# Substitutions in a minibinder against a halobacterial response regulator

The target is a response regulator receiver domain-containing protein from Halobacteria.

Target sequence: MTTQSGRPENLLVVEDNPGDSRLIEEGFREANSEATLHVVSTGEEALDFVHLRGEYEAAPEPDLILLDWNLPAMDGERLLSELQAAYEDVPVAIMTGSQATEAAIRSVAPDADAYLTKPTEPTAYVDLVRSIY

Starting binder sequence: GLKELVKKLLDVLDEYKDKDDPKELYEKFKEVIEDYFKDNDDDDDVSVLVYYDEDDDFFYFRLSYDGKTYNFNSDNEDIYESIYDKLVEIYNQ

Folding the sequences together gives this model.
Amino acid sequence: MTTQSGRPENLLVVEDNPGDSRLIEEGFREANSEATLHVVSTGEEALDFVHLRGEYEAAPEPDLILLDWNLPAMDGERLLSELQAAYEDVPVAIMTGSQATEAAIRSVAPDADAYLTKPTEPTAYVDLVRSIY
Amino acid sequence: GLKELVKKLLDVLDEYKDKDDPKELYEKFKEVIEDYFKDNDDDDDVSVLVYYDEDDDFFYFRLSYDGKTYNFNSDNEDIYESIYDKLVEIYNQ
Repeated sequence: MTTQSGRPENLLVVEDNPGDSRLIEEGFREANSEATLHVVSTGEEALDFVHLRGEYEAAPEPDLILLDWNLPAMDGERLLSELQAAYEDVPVAIMTGSQATEAAIRSVAPDADAYLTKPTEPTAYVDLVRSIY
Repeated sequence: GLKELVKKLLDVLDEYKDKDDPKELYEKFKEVIEDYFKDNDDDDDVSVLVYYDEDDDFFYFRLSYDGKTYNFNSDNEDIYESIYDKLVEIYNQ
């Protein structure tokens, strides 16, 4: 199954909040996704993942990167740019907590491949996951 | 509005002060939230999410208002105090 025309097989999820990462994981489970989620909690870990550094030296190439915009201690614009430079053919979808924040992000970081608003209900995460396919 | 919801959540926290029972906190928060939005289903300025994972007794609370989002996870020893302090701040604005 090709990564461009098929379902994602490996996803890099950059999310520092364990509640949000659990909701994302549950959404994938409820959607019956076979994808492997690689969850990292910092921008530095995300860069180590895509550059195959340290504990990530054997990491697979992701088919999609889900990037939480509200990461502490790192400039989101710089992180987006570095992730896109590491894997030019791998889409990066930005996740945000609100529609208002999504609009602001599009204004300052228009080069992301997708912009997703985190649902306000846990049961709606399956719909978020399905929107990726 | 926001202050009505916050007051009700604070009442829950007052009842459960010093408890270490994430499942009970989740159940009470969920009840308050569901009741609030049953009567206030058009309140676009506030969004609230509660989640509980039975497998490891994990409670998560997210509050969004006025473009701000606050997240609280039960793997933090001070989750009660953290939620309480934030809700008091909001209520007194």

All structures, and all judgments of whether binding rose, fell or held, were computed rather than measured.

## The second strand and its surroundings

When the binder substitution F58Q was modeled, the complex was strongly destabilized relative to the starting design. F58, on the binder's second strand, had rested against target G19 and R22; with glutamine, no reliable binding pose emerged. Glycine leaves a helix backbone exposed, and a flat ring probably covered it better than a flexible, polar chain could.

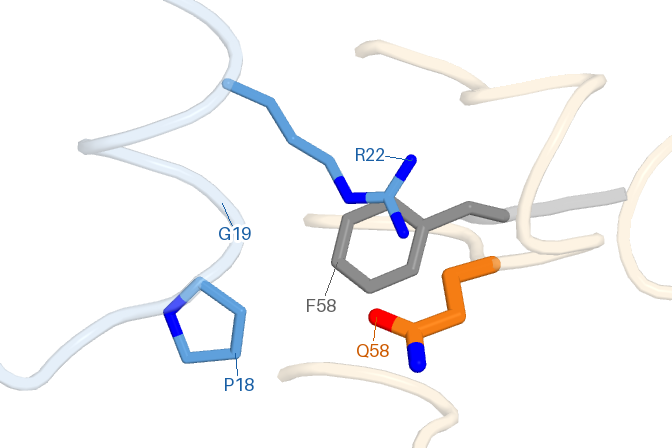
F58Q overlaid on the earlier pose near target P18, G19 and R22, with the old side chain gray, the new one orange and target residues blue. Here and below, any dashes link polar atoms that lie close in one sampled model; the text follows the consensus of the predictions, so the two can differ.

Predicted affinity following F58M also fell sharply, again without a dependable pose. Methionine is nonpolar, so hydrophobicity alone seemed insufficient: the ring's shape and rigidity probably mattered.

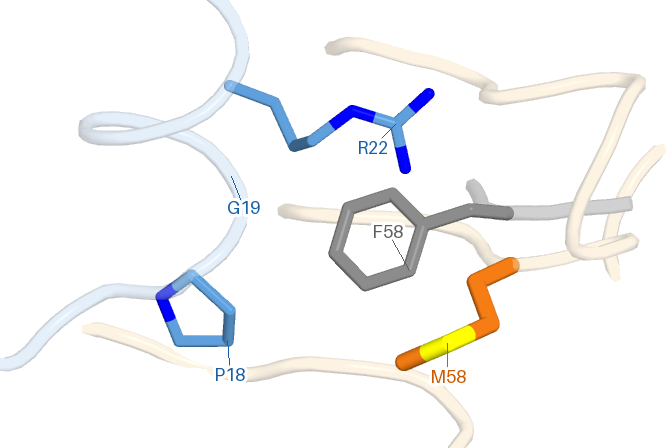
F58M near target P18, G19 and R22.

The Y26A, S64F, Y65F mutant showed improved predicted binding and became the running best. On the second strand, S64 had made no lasting contact, whereas F64 lay against target G97, S98 and T101. Binder positions 26 and 65 had no stable contact before or after. Binder K30 and S47 gained polar contacts, while binder Y51 lost its hydrogen bond to target E26. The added packing was a plausible source of the gain, but no substitution was tested alone.

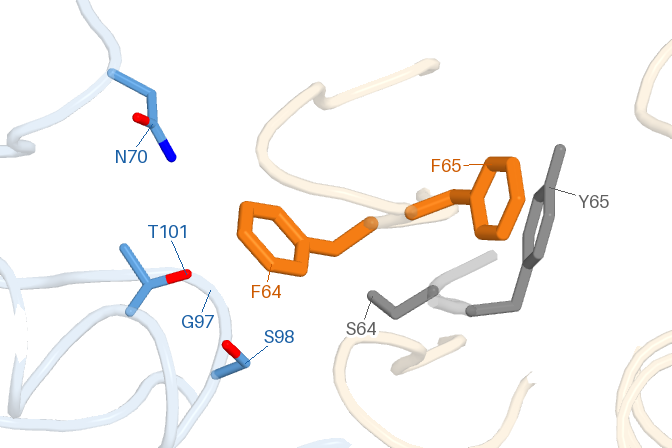
S64F and Y65F near target N70, G97, S98 and T101.

In the model, D56W, Y60H and R62A together left the binder far worse at binding than the running best. Binder D56, in a loop, had formed a salt bridge with target R22. On the second strand, Y60 had hydrogen-bonded to target D20, and R62 had paired with that same aspartate. The mutant had no credible pose, perhaps because it lost both salt bridges at once, though the blame could not be divided.

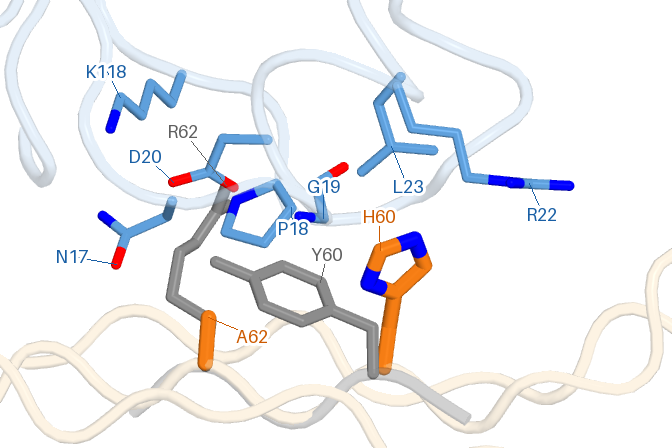
R62A and Y60H overlaid on the earlier pose near target N17, G19, D20, R22 and K118.

The combination L49D, R62S and F64Y was predicted to be highly unfavorable and gave no trustworthy pose. L49, on the binder's first strand, had nestled among target L23, T120, E121 and P122. Aspartate would put a charge beside nonpolar groups and an acidic residue. Serine was probably too short to replace R62, and tyrosine added a hydroxyl to the F64 ring. Any of these could have contributed.

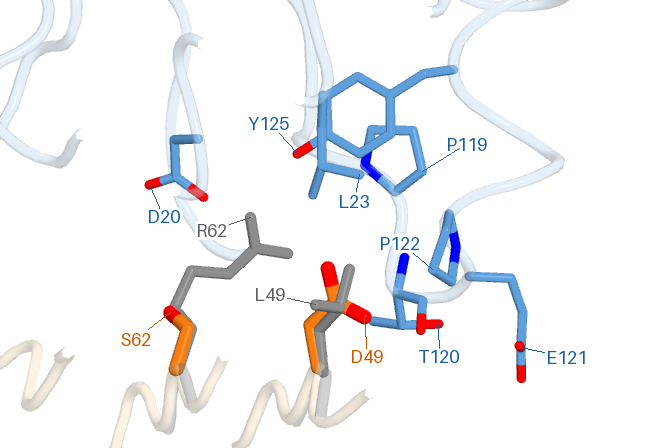
L49D and R62S overlaid on the earlier pose near target D20, L23, P119, T120, E121 and P122.

When Y51K, F58W and G67N were modeled together, the complex was destabilized. On the binder's first strand, Y51 had touched target L23 and P122; lysine kept P122 and formed a salt bridge with target E26, but lost L23. W58 still covered target G19 and R22, and N67, in a loop, only grazed the target. A new salt bridge thus did not guarantee a better design.

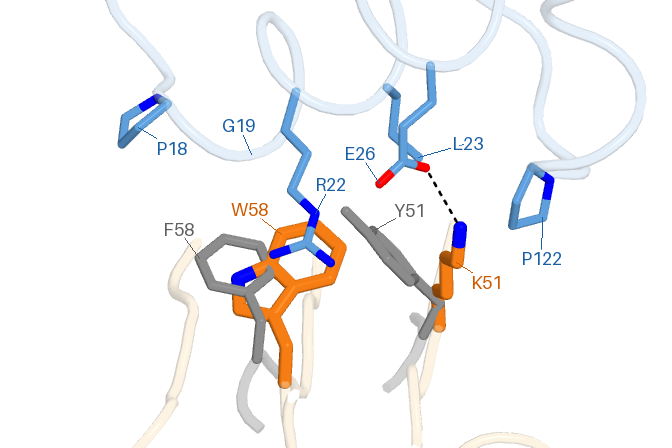
Y51K and F58W near target G19, R22, L23, E26 and P122.

## The third strand and second helix

Predicted affinity following N71A increased, and this mutant became the running best. N71, on the binder's third strand, had hydrogen-bonded to target N17, which alanine merely brushed. Meanwhile, the backbone of binder D44 gained a hydrogen bond to target S98. An exposed hydrogen bond often earns little because water competes for it, and the smaller side chain may have let the binder settle better.

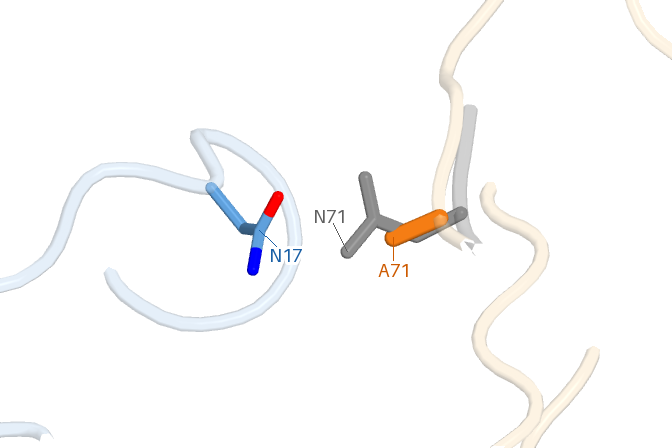
N71A near target N17.

The K30L mutant showed reduced predicted binding. From the binder's second helix, K30 had hydrogen-bonded to the backbone of target T120 and formed a salt bridge with target E121. Leucine could do neither and made no lasting contact, suggesting that this spot needed lysine's reach and positive charge.

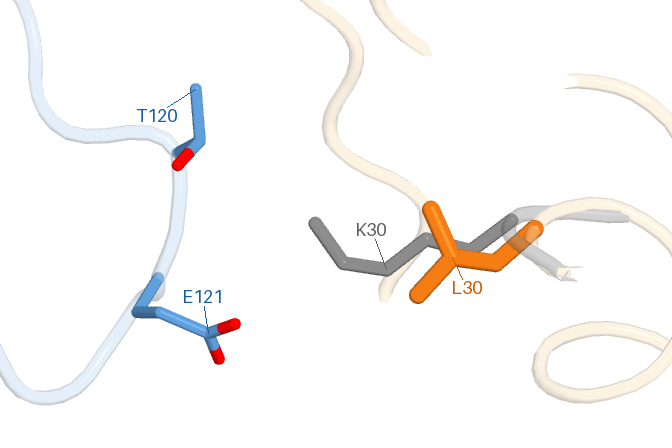
K30L near target T120 and E121.

## The strand facing target G19 and D20

In the model, F58Y left the binder worse at binding. Tyrosine kept the contact with target R22 but lost G19. Binder L49 also lost target P122, and binder Y51 lost target L23. The added hydroxyl seemed to disturb the fit beyond its own position.

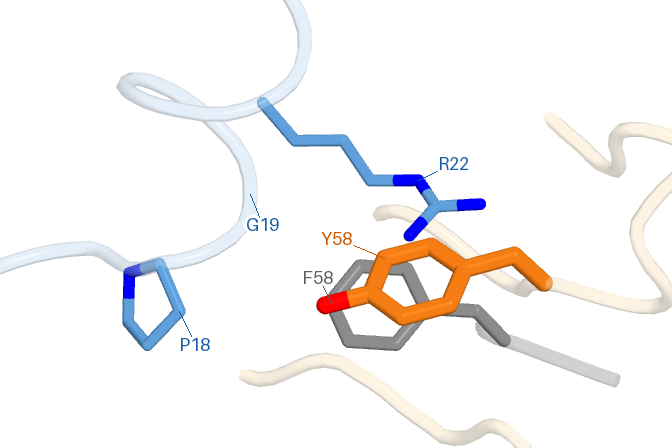
F58Y near target P18, G19 and R22.

R62Q was predicted to be severely unfavorable, with no reliable pose. Binder R62 had formed a salt bridge with target D20 and hydrogen bonds to target Y125 and the P119 backbone, despite lying near the target's positive K118. Shorter and neutral, glutamine probably could not sustain that network. Losing this arginine alone might also have accounted for the earlier mutants containing R62A or R62S.

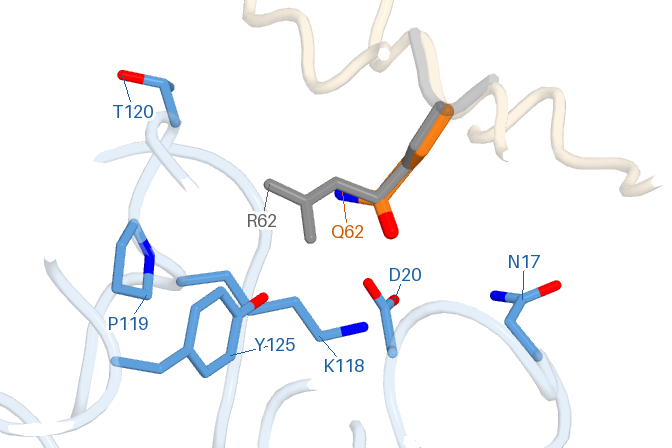
R62Q overlaid on the earlier pose near target D20, K118, P119 and Y125.

## The binder's helices and position 58

When I33V was modeled, the complex was stabilized, and this mutant became the running best. Neither residue, on the binder's second helix, made steady contact with the target, although binder Y51 gained a hydrogen bond to the backbone of target G19. Removing a methyl group may have adjusted the binder's internal packing, but the contacts did not establish a cause.

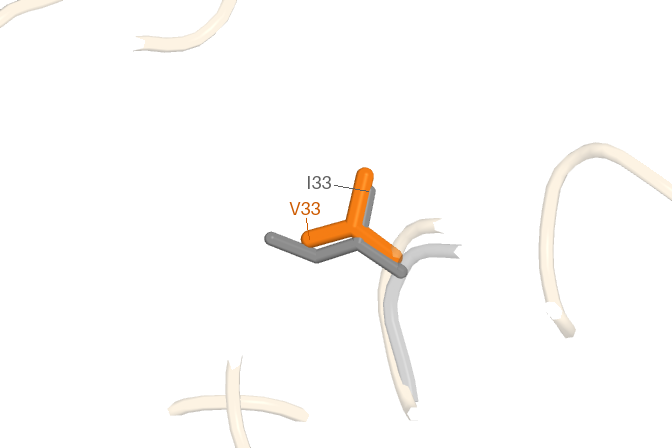
I33V, with no target residue close enough to draw.

Predicted affinity following F58Y, I83M and K86N fell below that of the running best. Binder F58 had by now covered target P18, G19 and R22, while tyrosine touched only R22. Positions 83 and 86, on the binder's third helix, had no stable target contacts in either form. The lost ring packing was the likeliest explanation.

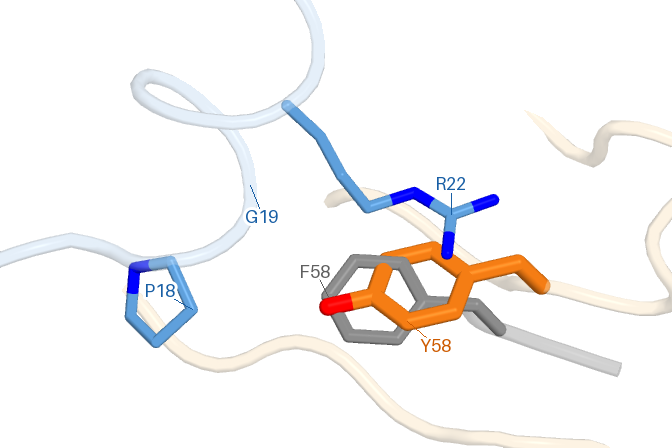
F58Y near target P18, G19 and R22.

The L13V, D39E, F58Y mutant also showed reduced predicted binding. Positions 13 and 39, on the binder's first and second helices, made no lasting contact before or after. Here Y58 retained target G19 and R22 and even hydrogen-bonded to the G19 backbone, but it lost P18.

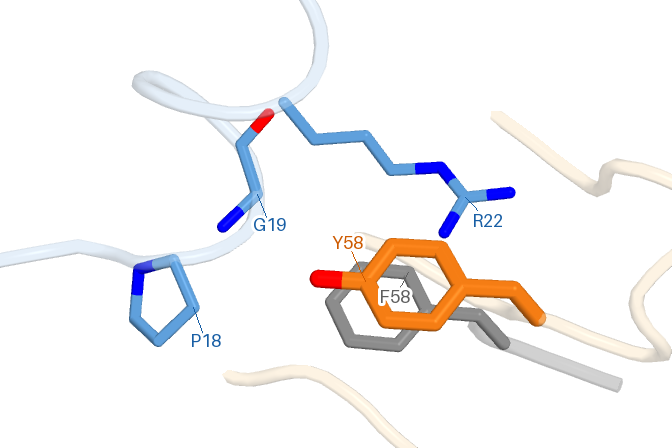
F58Y near target P18, G19 and R22.

In the model, F58Y alone on this running best again left the binder worse at binding. Of the three target residues, tyrosine kept only R22, and binder Y51 lost its bond to the target G19 backbone. The hydroxyl was therefore enough to cause a decline without the helix substitutions, perhaps because it hindered the ring's seating.

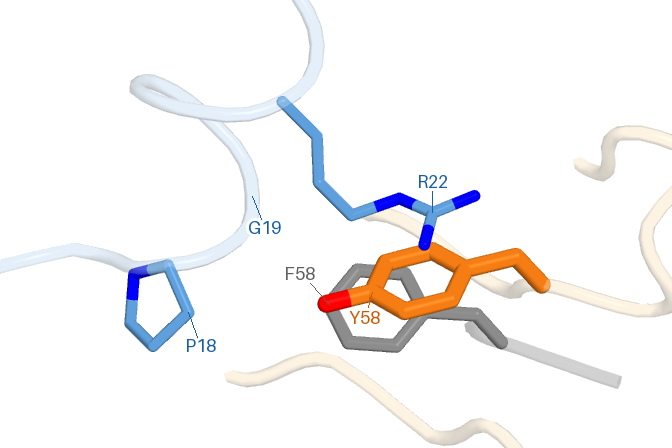
F58Y near target P18, G19 and R22.

## The edges of the interface

The combination V46S, F64N and T69W was predicted to be unfavorable. Binder N64 only skimmed target S98, giving up phenylalanine's packing on G97, S98 and T101. W69, on the third strand, reached target G97, where threonine had only grazed target N17 and N70. Position 46, on the first strand, made no stable contact either way. Binder K30, D44 and S47 each lost a hydrogen bond. The result fitted a role for F64 without isolating it.

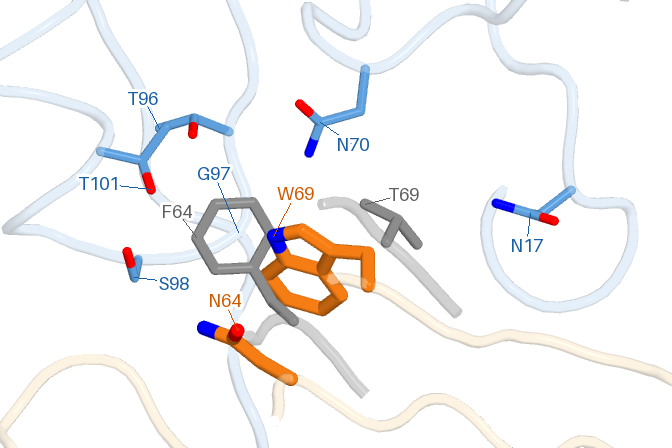
F64N and T69W near target N17, N70, G97, S98 and T101.

When D44E was modeled, the stability of the complex was essentially unaffected, and the substitution was not kept. Binder D44, in a loop, had touched target A100 and hydrogen-bonded through its backbone to target S98. Glutamate held neither contact, suggesting that both contributed little.

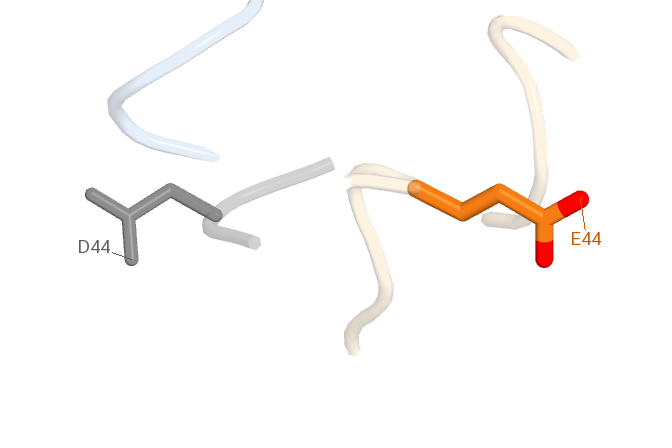
D44E, with the old binder overlaid on the new pose and no target residue close enough to draw.

Predicted affinity following D75E was about the same, and the running best stayed as it was. Neither residue, on the binder's third strand, made steady contact with the target, so a swap that preserved the charge probably had little to disturb.

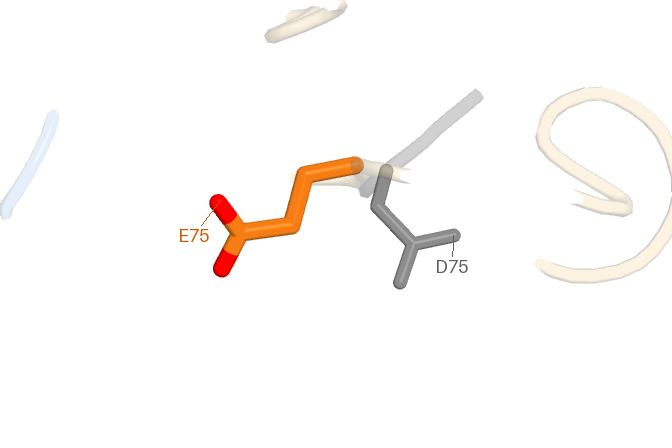
D75E, with no target residue close enough to draw.

## What this target wants from a binder

The best design overall carried Y26A, I33V, S64F, Y65F and N71A. It had a confidently modeled interface and was predicted to bind far better than the starting design.

Final binder sequence: GLKELVKKLLDVLDEYKDKDDPKELAEKFKEVVEDYFKDNDDDDDVSVLVYYDEDDDFFYFRLFFDGKTYAFNSDNEDIYESIYDKLVEIYNQ

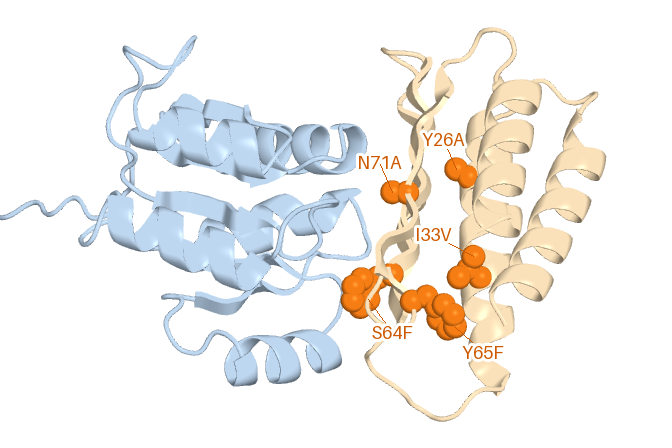
The whole final complex, with the target pale blue, the binder pale orange and side chains that differ from the start as orange spheres.

The predictions favored nonpolar packing alongside well-placed charges. Single substitutions gave the clearest evidence: the binder did best with phenylalanine at 58 over target P18, G19 and R22, arginine at 62 against target D20, and lysine at 30 beside target E121. Alanine was preferred to asparagine at binder position 71, and valine to isoleucine at 33.

Other preferences rested on combined substitutions or modeled contacts alone. These included binder L49 and Y51 against target L23 and P122, a ring at binder position 64 over target G97, S98 and T101, binder Y60 bonding to target D20, and acidic binder residues at 53 and 56 around target R22.

The models argued against flexible or hydroxyl-bearing replacements for binder F58, against neutralizing binder R62 or K30 and, less directly, against a charge at binder position 49. They also cautioned against judging by hydrogen bonds alone, since the binder could lose one and still be predicted to bind as well or better.